# Fitting a minibinder to an Fe2OG dioxygenase domain

The chemical problem at this site is to cover a broad patch of aliphatic and aromatic side chains while accommodating the basic residues and backbone groups around it. The target is an Fe2OG dioxygenase domain-containing protein from Pseudomonadota, possibly just one domain of it, and the binder is an 88-residue miniprotein. All structures and binding effects here are computed and would need confirming by experiment.

Target sequence: MSYLSKLFRWERGKQKSGYDKMLLCWAKWPIKFDTYLLKFPQGSEIAPHTDQVDSGKHYRLNIVLKNADLGGEFICENPIFETKRIKLFRPDISEHQVSKVVKGERYLLSIGWFKEHFTSA

Starting binder: GEKILISAKDVDEDGEKLDLQIILSLEPEPDGEVSLGNSINVNGITVESEPPEDDDEKLTKEEAEKLAEELYKHFQKIFPNATKTKLN

This is the structural model for those sequences.
């Protein structure tokens, strides 16, 4: 599946959460990162969880574009940095969730990157 | 090459500003096709896609402009005052 076949197209996120994601930008050098537009329609939610990785560190920067009218709050343990609009955290070690969107829709930009160990293959 | 800017600005209830700019670059290729580059700036943070690695990642100009319009429509739904502008 080529980059262009995915670019700017909605895909369903994790099966039970009901959110959608759209790839906006991707690179693998100098560091591997992705950038998604996330849409949380009414009724969507993400239960508390971590996204464990085998090695390295996973960082994610979430920037809210539009909040839902009710619900859809991002809650994270031990964030690195947070304001109302911006959350920087480690999804691999910090438990995080999005409460159920009761009214409206939530949109955000999500930039994730991965700091790997420089080890031989 | 030709550039298309999608721009939006917002201020939330606490006065936190959002300044979003997406630039799509249509770079000419030998056969009259274009390759599509894109960069995103959000409040000064810039991310930029790597160029495509092979020939099947090229588009006609019409296909590239259609993708830009589709993306603009998505952002217009989020920010009704979002703009799309051709740059040279």
């Amino acid at each position: 599946m080529s980059y262009l076949s995915k670019l700017f197209r909605w895909e369903r996120g994790k099966q039970k959460s009901g959110y959608d994601k759209m790839l906006l930008c991707w690179a693998k050098w100098p560091i591997k990162f992705d950038t998604y537009l996330l849409k949380f329609p009414q009724g969507s939610e993400i239960a508390p969880h971590t996204d464990q990785v085998d090695s390295g560190k996973h960082y994610r920067l979430n920037i809210v574009l539009k909040n839902a009218d009710l619900g859809g709050e991002f809650i994270c343990e031990n964030p690195i940095f947070e304001t109302k609009r911006i959350k920087l955290f480690r999804p691999d070690i910090s438990e995080h969730q999005v409460s159920k969107v009761v009214k409206g829709e939530r949109y955000l930009l999500s930039i994730g990157w991965f700091k790997e160990h420089f080890t031989s293959a | 090459g030709e550039k298309i800017l999608i721009s939006a600005k917002d201020v939330d209830e606490d006065g936190e500003k959002l300044d979003l700019q997406i630039i799509l670059s249509l770079e000419p290729e030998p056969d009259g096709e274009v390759s599509l580059g894109n960069s995103i700036n959000v409040n000064g943070i810039t991310v930029e896609s790597e160029p495509p690695e092979d020939d099947d990642e090229k588009l006609t100009k019409e296909e590239a402009e259609k993708l830009a319009e589709e993306l603009y429509k998505h952002f217009q739904k989020i920010f009704p005052n979002a703009t799309k502008t051709k740059l040279n």

The binder lays its strands and a helix against the target's sheet and adjoining loops, with acidic side chains meeting the target's Lys84 and Arg85. Each design mutates the reference, meaning the best binder so far, which is initially the starting sequence.

## 1. Positions 16 and 40

We begin with glutamate 16 to tyrosine and isoleucine 40 to asparagine. Glu16 hydrogen-bonds to the target's Thr83 and Arg85 backbone, while Ile40 rests on target Leu24.

Introduced into this binder, the pair is a large predicted setback. No reliable complex emerges. Losing a carboxylate beside arginine could hurt, as could placing an amide against leucine.

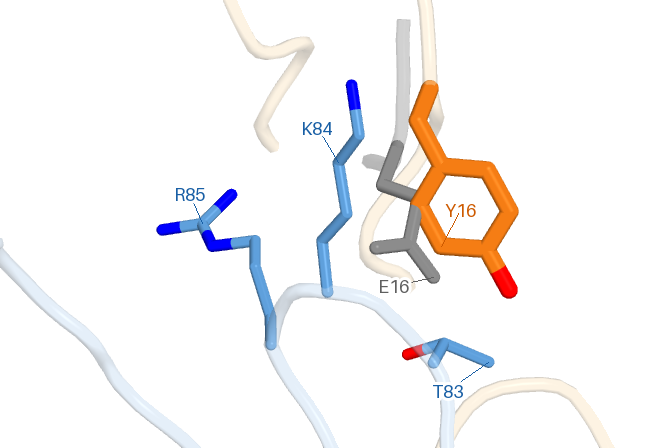
Glutamate 16 to tyrosine near target Thr83, Lys84 and Arg85, with the old side chain gray, the new one orange and target residues blue. Throughout, dashed lines are the polar contacts of just the one model drawn; some don't hold up in repeat predictions, and the text doesn't count them.

## 2. Positions 48 and 77

The mutations are glutamate 48 to phenylalanine and lysine 77 to tyrosine. Glu48 grazes the target's Cys25, Ala27 and Phe33, and Lys77 grazes its Tyr107.

Seemingly, the variant's predicted affinity is much lower than the reference's. Phe48 meets target Phe33 and Tyr77 reaches target Glu105 and Tyr107, but the binder's Val42 and Val47 lose packing. The added rings may displace better contacts than they make.

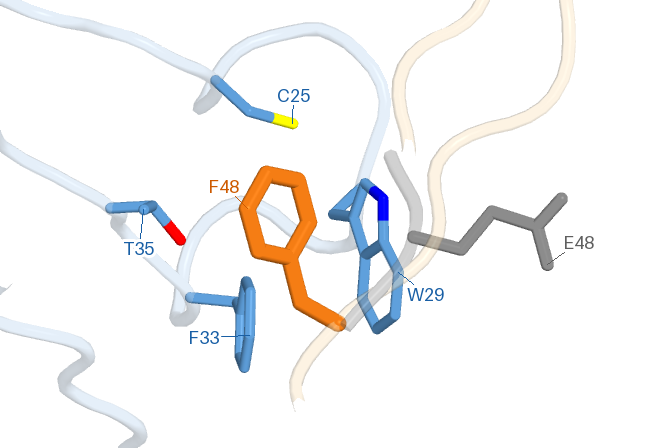
Glutamate 48 to phenylalanine near target Cys25, Trp29, Phe33 and Thr35, with the old binder laid onto the new pose.

## 3. Positions 17 and 35

Next come lysine 17 to proline and serine 35 to leucine. Lys17 only brushes target Arg85, and Ser35 has no consistent partner.

Computed binding surpasses that of the reference, so both mutations carry forward. Neither new residue adds a contact, although elsewhere the binder's His74 gains a hydrogen bond to the target's Phe8 backbone. The benefit may be indirect, perhaps from removing a positive charge near Arg85.

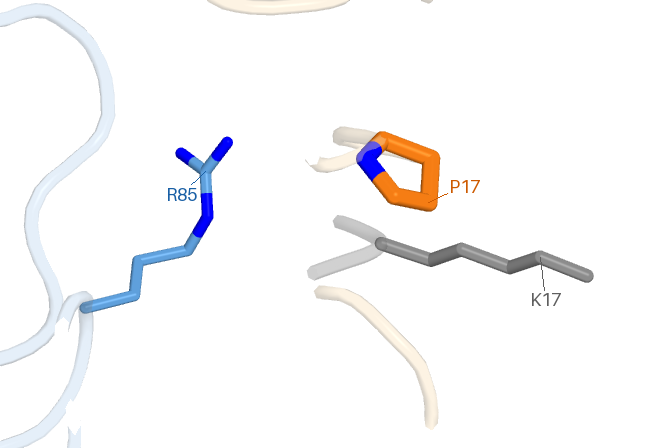
Lysine 17 to proline beside target Arg85.

## 4. Positions 14 and 79

This design combines aspartate 14 to tyrosine with phenylalanine 79 to glycine. Asp14 forms a salt bridge with target Lys84, and Phe79 covers target Leu65.

These mutations are a major setback for predicted binding, leaving no dependable pose. Glycine removes the whole side chain over Leu65, a plausible cause, though the salt bridge goes too.

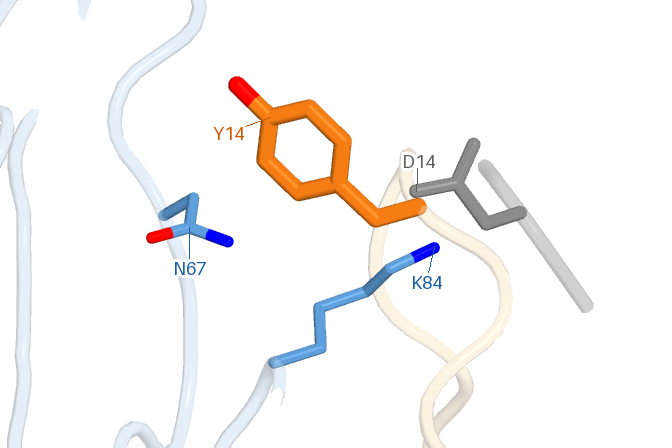
Aspartate 14 to tyrosine near target Asn67 and Lys84, with the variant laid onto the earlier pose.

## 5. Positions 57, 71 and 74

Here we have glutamate 57 to phenylalanine, leucine 71 to phenylalanine and histidine 74 to phenylalanine. Glu57 lies against target Tyr3 and Leu4, and Leu71 against target Phe8. His74 bonds to that phenylalanine's backbone and touches target Met22.

The variant's modelled affinity appears far lower, and its placement is uncertain. Neighboring phenylalanines on the helix may crowd the surface around Phe8.

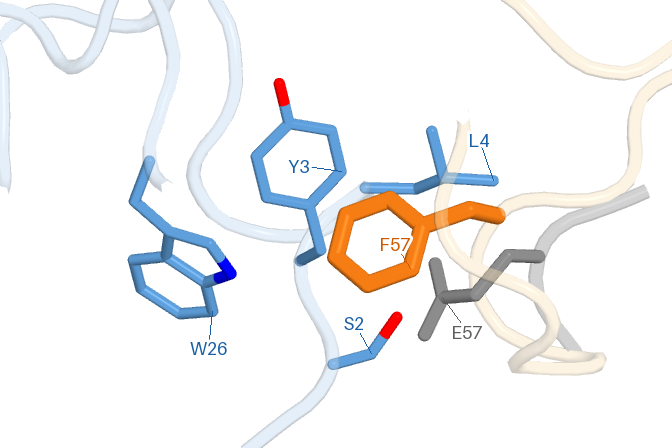
Glutamate 57 to phenylalanine near target Ser2, Tyr3, Leu4 and Trp26, with the variant laid onto the earlier pose.

## 6. Positions 45, 57 and 78

The mutations are isoleucine 45 to tryptophan, glutamate 57 to isoleucine and isoleucine 78 to leucine. On the target, Ile45 contacts Ile63, Glu57 contacts Tyr3 and Leu4, and Ile78 contacts Lys66 and Tyr107.

Predicted binding trails the reference badly, with no convincing complex. Tryptophan may be too bulky against the sheet, but its effect cannot be separated from the others.

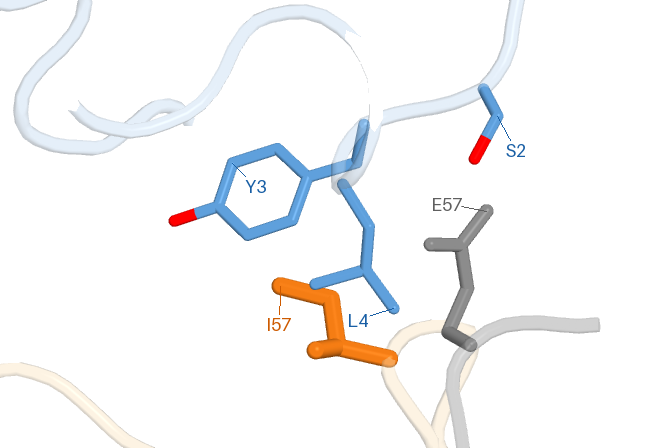
Glutamate 57 to isoleucine near target Ser2, Tyr3 and Leu4, with the variant laid onto the earlier pose.

## 7. Positions 36, 38 and 45

Now we take leucine 36 to phenylalanine, asparagine 38 to glutamine and isoleucine 45 to alanine. Leu36 skims target Leu7 and Phe8, Asn38 touches target Cys25 and bonds to its Leu24 backbone, and Ile45 sits on target Ile63.

Together they are a setback for computed binding. Phe36 and Gln38 both settle against Leu7 and Phe8, and Gln38 keeps the backbone bond, but Ala45 loses touch with the target. That loss may outweigh the gains.

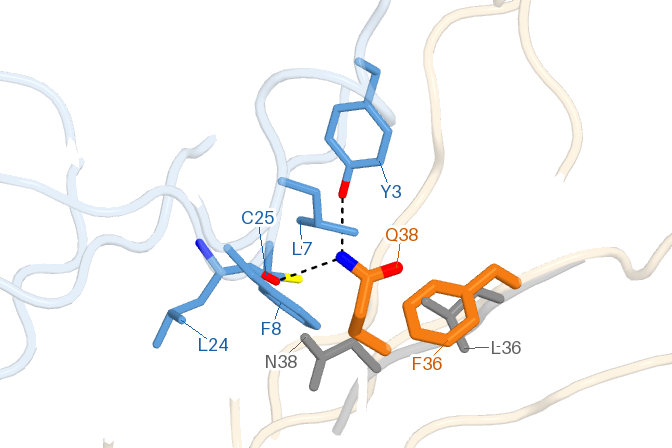
Asparagine 38 to glutamine and leucine 36 to phenylalanine near target Tyr3, Leu7, Phe8, Leu24 and Cys25.

## 8. Positions 42 and 67

This design pairs valine 42 to alanine with leucine 67 to isoleucine. Val42 nestles against target Leu65 and Leu109, and Leu67 against target Phe8.

Affinity is predicted to be much lower. Ile67 still reaches Phe8, whereas Ala42 trades its partners for target Ile63. Alanine probably underfills this hydrophobic spot, although isoleucine's branching could also disturb the helix.

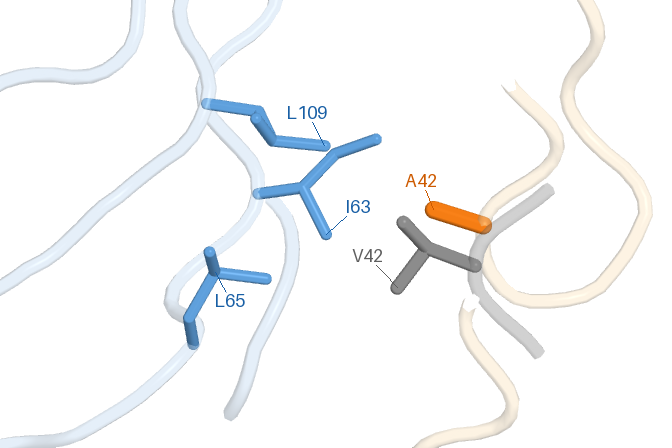
Valine 42 to alanine near target Ile63, Leu65 and Leu109.

## 9. Positions 40, 47 and 71

The mutations are isoleucine 40 to valine, valine 47 to alanine and leucine 71 to valine. On the target, Ile40 touches Leu24, Val47 touches Phe33 and Ile111, and Leu71 touches Phe8.

Modelled binding falls far behind the reference, and no trustworthy pose remains. Every mutation trims a hydrophobic side chain, so the combination likely leaves gaps across the interface.

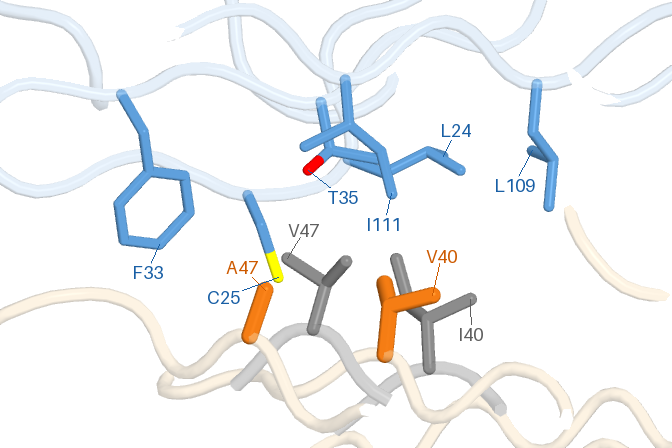
Valine 47 to alanine and isoleucine 40 to valine near target Leu24, Phe33, Leu109 and Ile111.

## 10. Positions 36 and 59

Next are leucine 36 to arginine and leucine 59 to aspartate. Leu36 lies just within reach of target Leu7 and Phe8, while Leu59 leans on target Leu4.

In this binder, the pair is a predicted setback. Arg36 finds no lasting partner, while Asp59 hydrogen-bonds to target Ser2 and the backbone of Tyr3 and Leu4. Such bonds may not repay the cost of stripping water from a carboxylate.

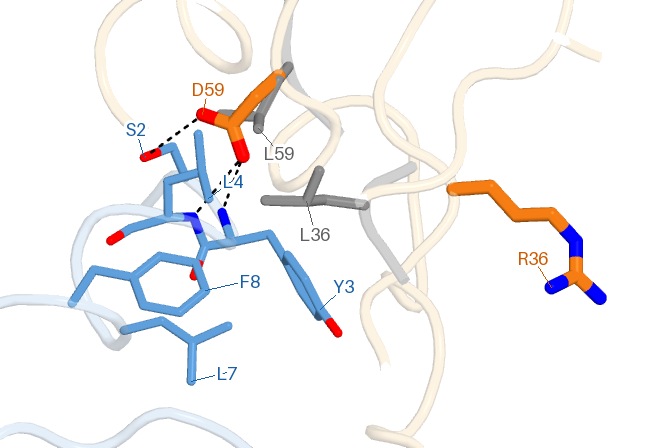
Leucine 59 to aspartate and leucine 36 to arginine near target Ser2, Tyr3, Leu4, Leu7 and Phe8.

## 11. Positions 45 and 59

Here the mutations are isoleucine 45 to phenylalanine and leucine 59 to tryptophan. The old residues contact target Ile63 and Leu4, respectively.

The variant's computed affinity looks much lower. Phe45 makes no stable contact, and Trp59 leaves Leu4 for target Arg9. The rings apparently fit poorly where the aliphatic side chains sat.

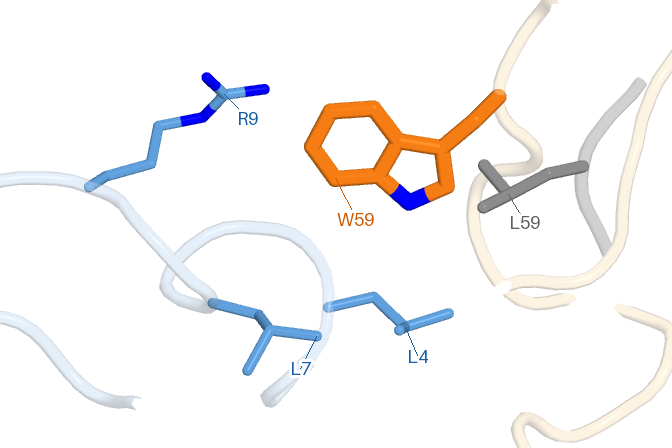
Leucine 59 to tryptophan near target Leu4, Leu7 and Arg9.

## 12. Positions 49 and 70

We now make serine 49 to arginine and glutamate 70 to arginine. Ser49 lightly touches the target's Tyr3, Cys25 and Trp26, and Glu70 has no regular contact.

Predicted binding exceeds that of the reference, and this design replaces it. Arg49 lies along Tyr3 and Cys25 and bonds to the Trp26 backbone. Arg70 rests on target Phe8 and Arg9, despite the nearby like charge. Arginine's length and flat, hydrogen-bonding tip probably suit these aromatic edges.

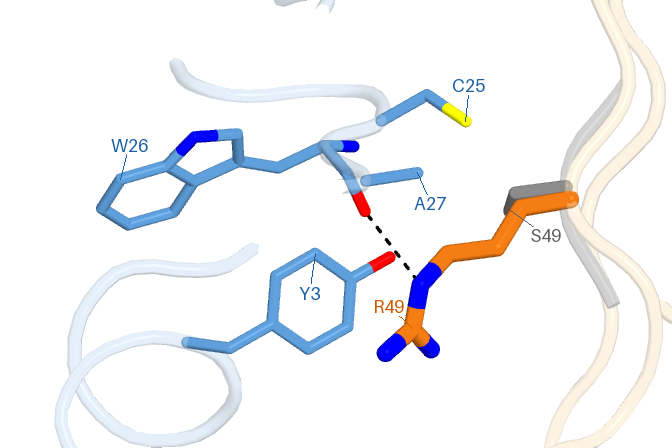
Serine 49 to arginine near target Tyr3, Cys25, Trp26 and Ala27.

## 13. Positions 38, 46 and 52

The mutations are asparagine 38 to isoleucine, threonine 46 to serine and proline 52 to arginine. Asn38 hydrogen-bonds to the target's Leu24 backbone, while the others make no persistent contact.

The set is a predicted improvement and becomes the reference. Ile38 gives up the bond but fits against target Phe8 and Cys25, Arg52 bonds to the target's Trp29 backbone, and Ser46 remains uninvolved. Either the nonpolar packing or the new bond could explain the gain.

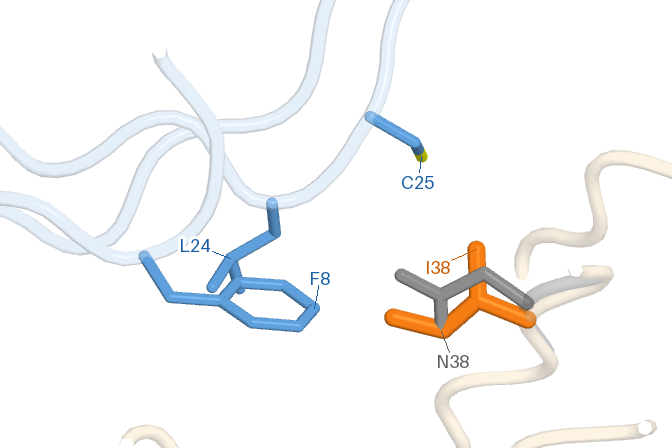
Asparagine 38 to isoleucine near target Phe8, Leu24 and Cys25.

## 14. Positions 67 and 74

This design has leucine 67 to glutamine and histidine 74 to arginine. Leu67 contacts target Phe8, while His74 bonds to its backbone and touches target Met22.

Expected affinity is lower than the reference's. Gln67 stays on Phe8, and Arg74 lies against target Trp10 and Met22 without the backbone bond. Glutamine may cover the ring poorly, and Arg74 may unsettle the binder's Arg70, which loses contacts.

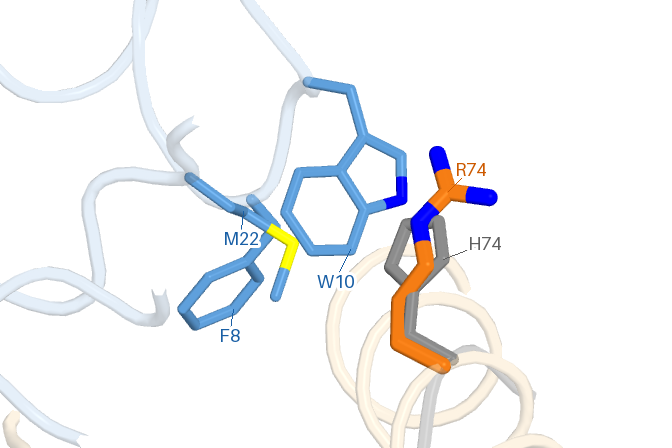
Histidine 74 to arginine near target Phe8, Trp10 and Met22.

## 15. Positions 47 and 49

Next come valine 47 to methionine and arginine 49 to glutamine. Val47 contacts target Phe33 and Ile111. Arg49 spans target Tyr3, Cys25 and Phe33, hydrogen-bonding to Tyr3 and the Trp26 backbone.

Computed binding trails the reference. Met47 trades Phe33 for target Thr35, and Gln49 retains only Cys25 and the backbone bond. Uncovering the Tyr3 and Phe33 rings is a likely cost.

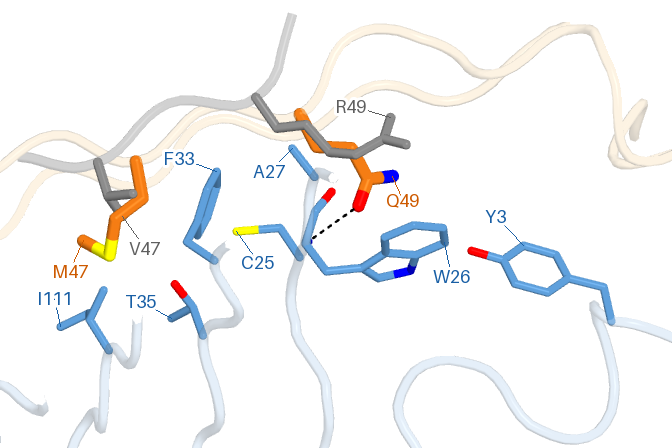
Arginine 49 to glutamine and valine 47 to methionine near target Tyr3, Cys25, Trp26, Phe33, Thr35 and Ile111.

## 16. Positions 42 and 71

Here valine 42 to alanine accompanies leucine 71 to phenylalanine. Val42 sits on target Leu65, and Leu71 on target Phe8.

The combination is a large setback for modelled binding. Ala42 again shifts to target Ile63. Phe71 adds target Met22 and Leu24, but the binder's Arg70 and His74 lose interactions with Phe8. A gap at one position and crowding at the other would explain this.

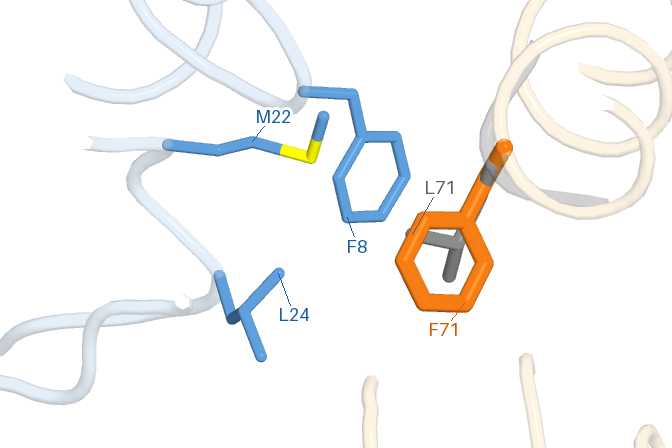
Leucine 71 to phenylalanine near target Phe8, Met22 and Leu24.

## 17. Positions 52 and 70

The mutations are arginine 52 to lysine and arginine 70 to leucine. Arg52 bonds to the target's Trp29 backbone, and Arg70 bonds to its Leu7 backbone while lying on Phe8 and Arg9.

Predicted affinity seems lower. Lys52 makes no lasting contact, and Leu70 keeps only Phe8. Relieving the like-charge pairing apparently fails to compensate for the lost hydrogen bonds and packing.

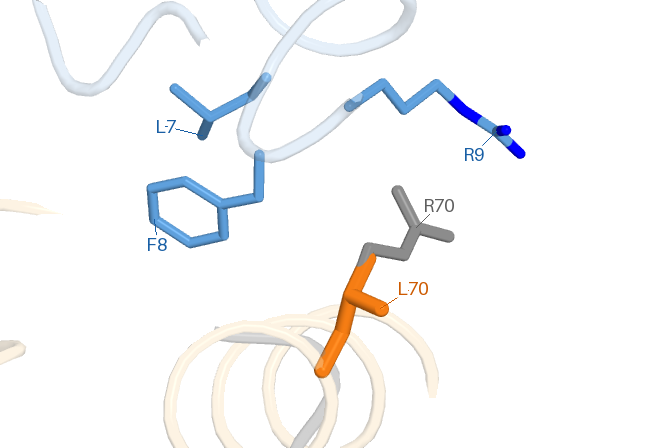
Arginine 70 to leucine near target Leu7, Phe8 and Arg9.

## 18. Positions 71 and 79

This design joins leucine 71 to valine with phenylalanine 79 to glutamate. The old residues cover target Phe8 and Leu65, respectively.

Modelled binding lags far behind the reference. Val71 still reaches Phe8, but Glu79 hardly meets Leu65. A carboxylate is probably a poor cover for leucine, and the shorter valine may add to the damage.

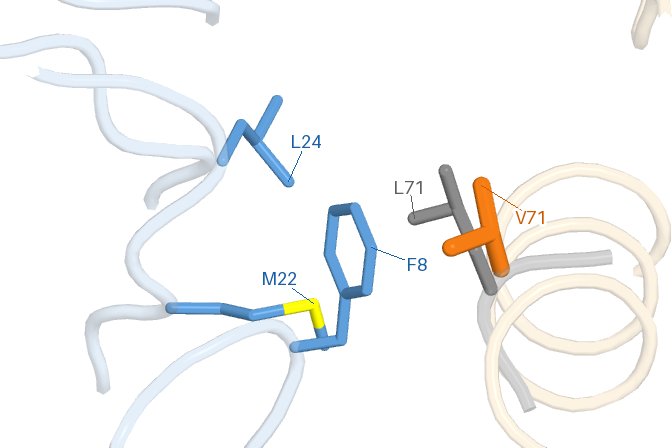
Leucine 71 to valine near target Phe8, Met22 and Leu24.

## 19. Positions 14 and 74

Here we make aspartate 14 to tryptophan and histidine 74 to tyrosine. Asp14 pairs with target Lys84, while His74 touches target Met22 and bonds to the Phe8 backbone.

The pair is roughly neutral for predicted binding, so the reference stays. Trp14 rests against Lys84, and Tyr74 against target Trp10 and Met22. Aromatic packing may offset the lost polar interactions, suggesting that neither is indispensable.

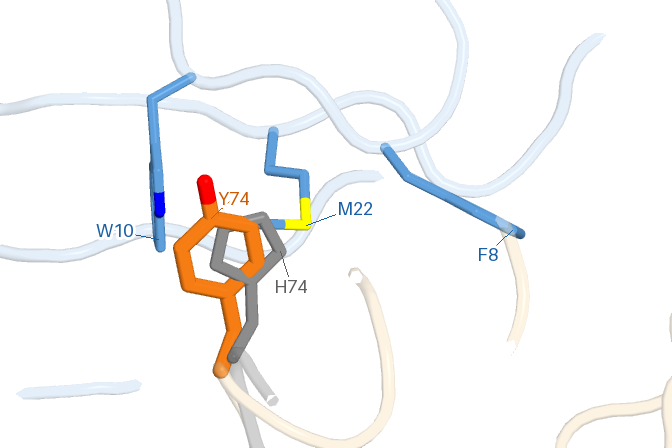
Histidine 74 to tyrosine near target Phe8, Trp10 and Met22.

## What the target asks of a binder

The best binder is design 13, which also carries the mutations of designs 3 and 12. Its interface is confidently modelled, and its predicted binding is far better than the starting binder's.

Final sequence: GEKILISAKDVDEDGEPLDLQIILSLEPEPDGEVLLGISINVNGISVEREPREDDDEKLTKEEAEKLAERLYKHFQKIFPNATKTKLN

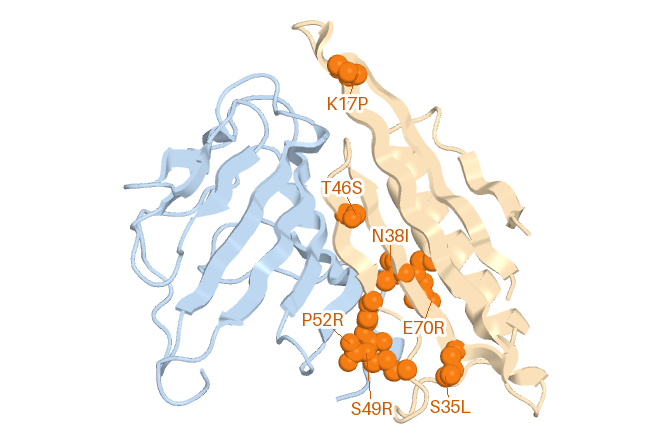
The final complex, with the target pale blue, the binder pale orange and side chains that differ from the start as orange spheres.

Because mutations always came in groups, preferences at single positions are inferences. The predictions favor a closely fitted hydrophobic center. The binder's Ile40, Val42, Ile45 and Val47 supply branched side chains for the target's Leu24, Leu65, Ile63, Phe33 and Ile111, with binder Phe79 also covering Leu65. Binder Ile38, Leu67 and Leu71 surround target Phe8, and binder Leu59 covers target Leu4.

At the rim, they favor arginine at binder positions 49, 52 and 70, where it reaches the target's backbone and, at 49 and 70, lies against aromatic rings. Positions 14 and 74 seem more permissive, accepting tryptophan and tyrosine together.

The predictions disfavor shrinking the central side chains, making them polar, or forcing rings into positions 45 and 71. Added contacts offer little when the existing hydrophobic fit is lost to make them.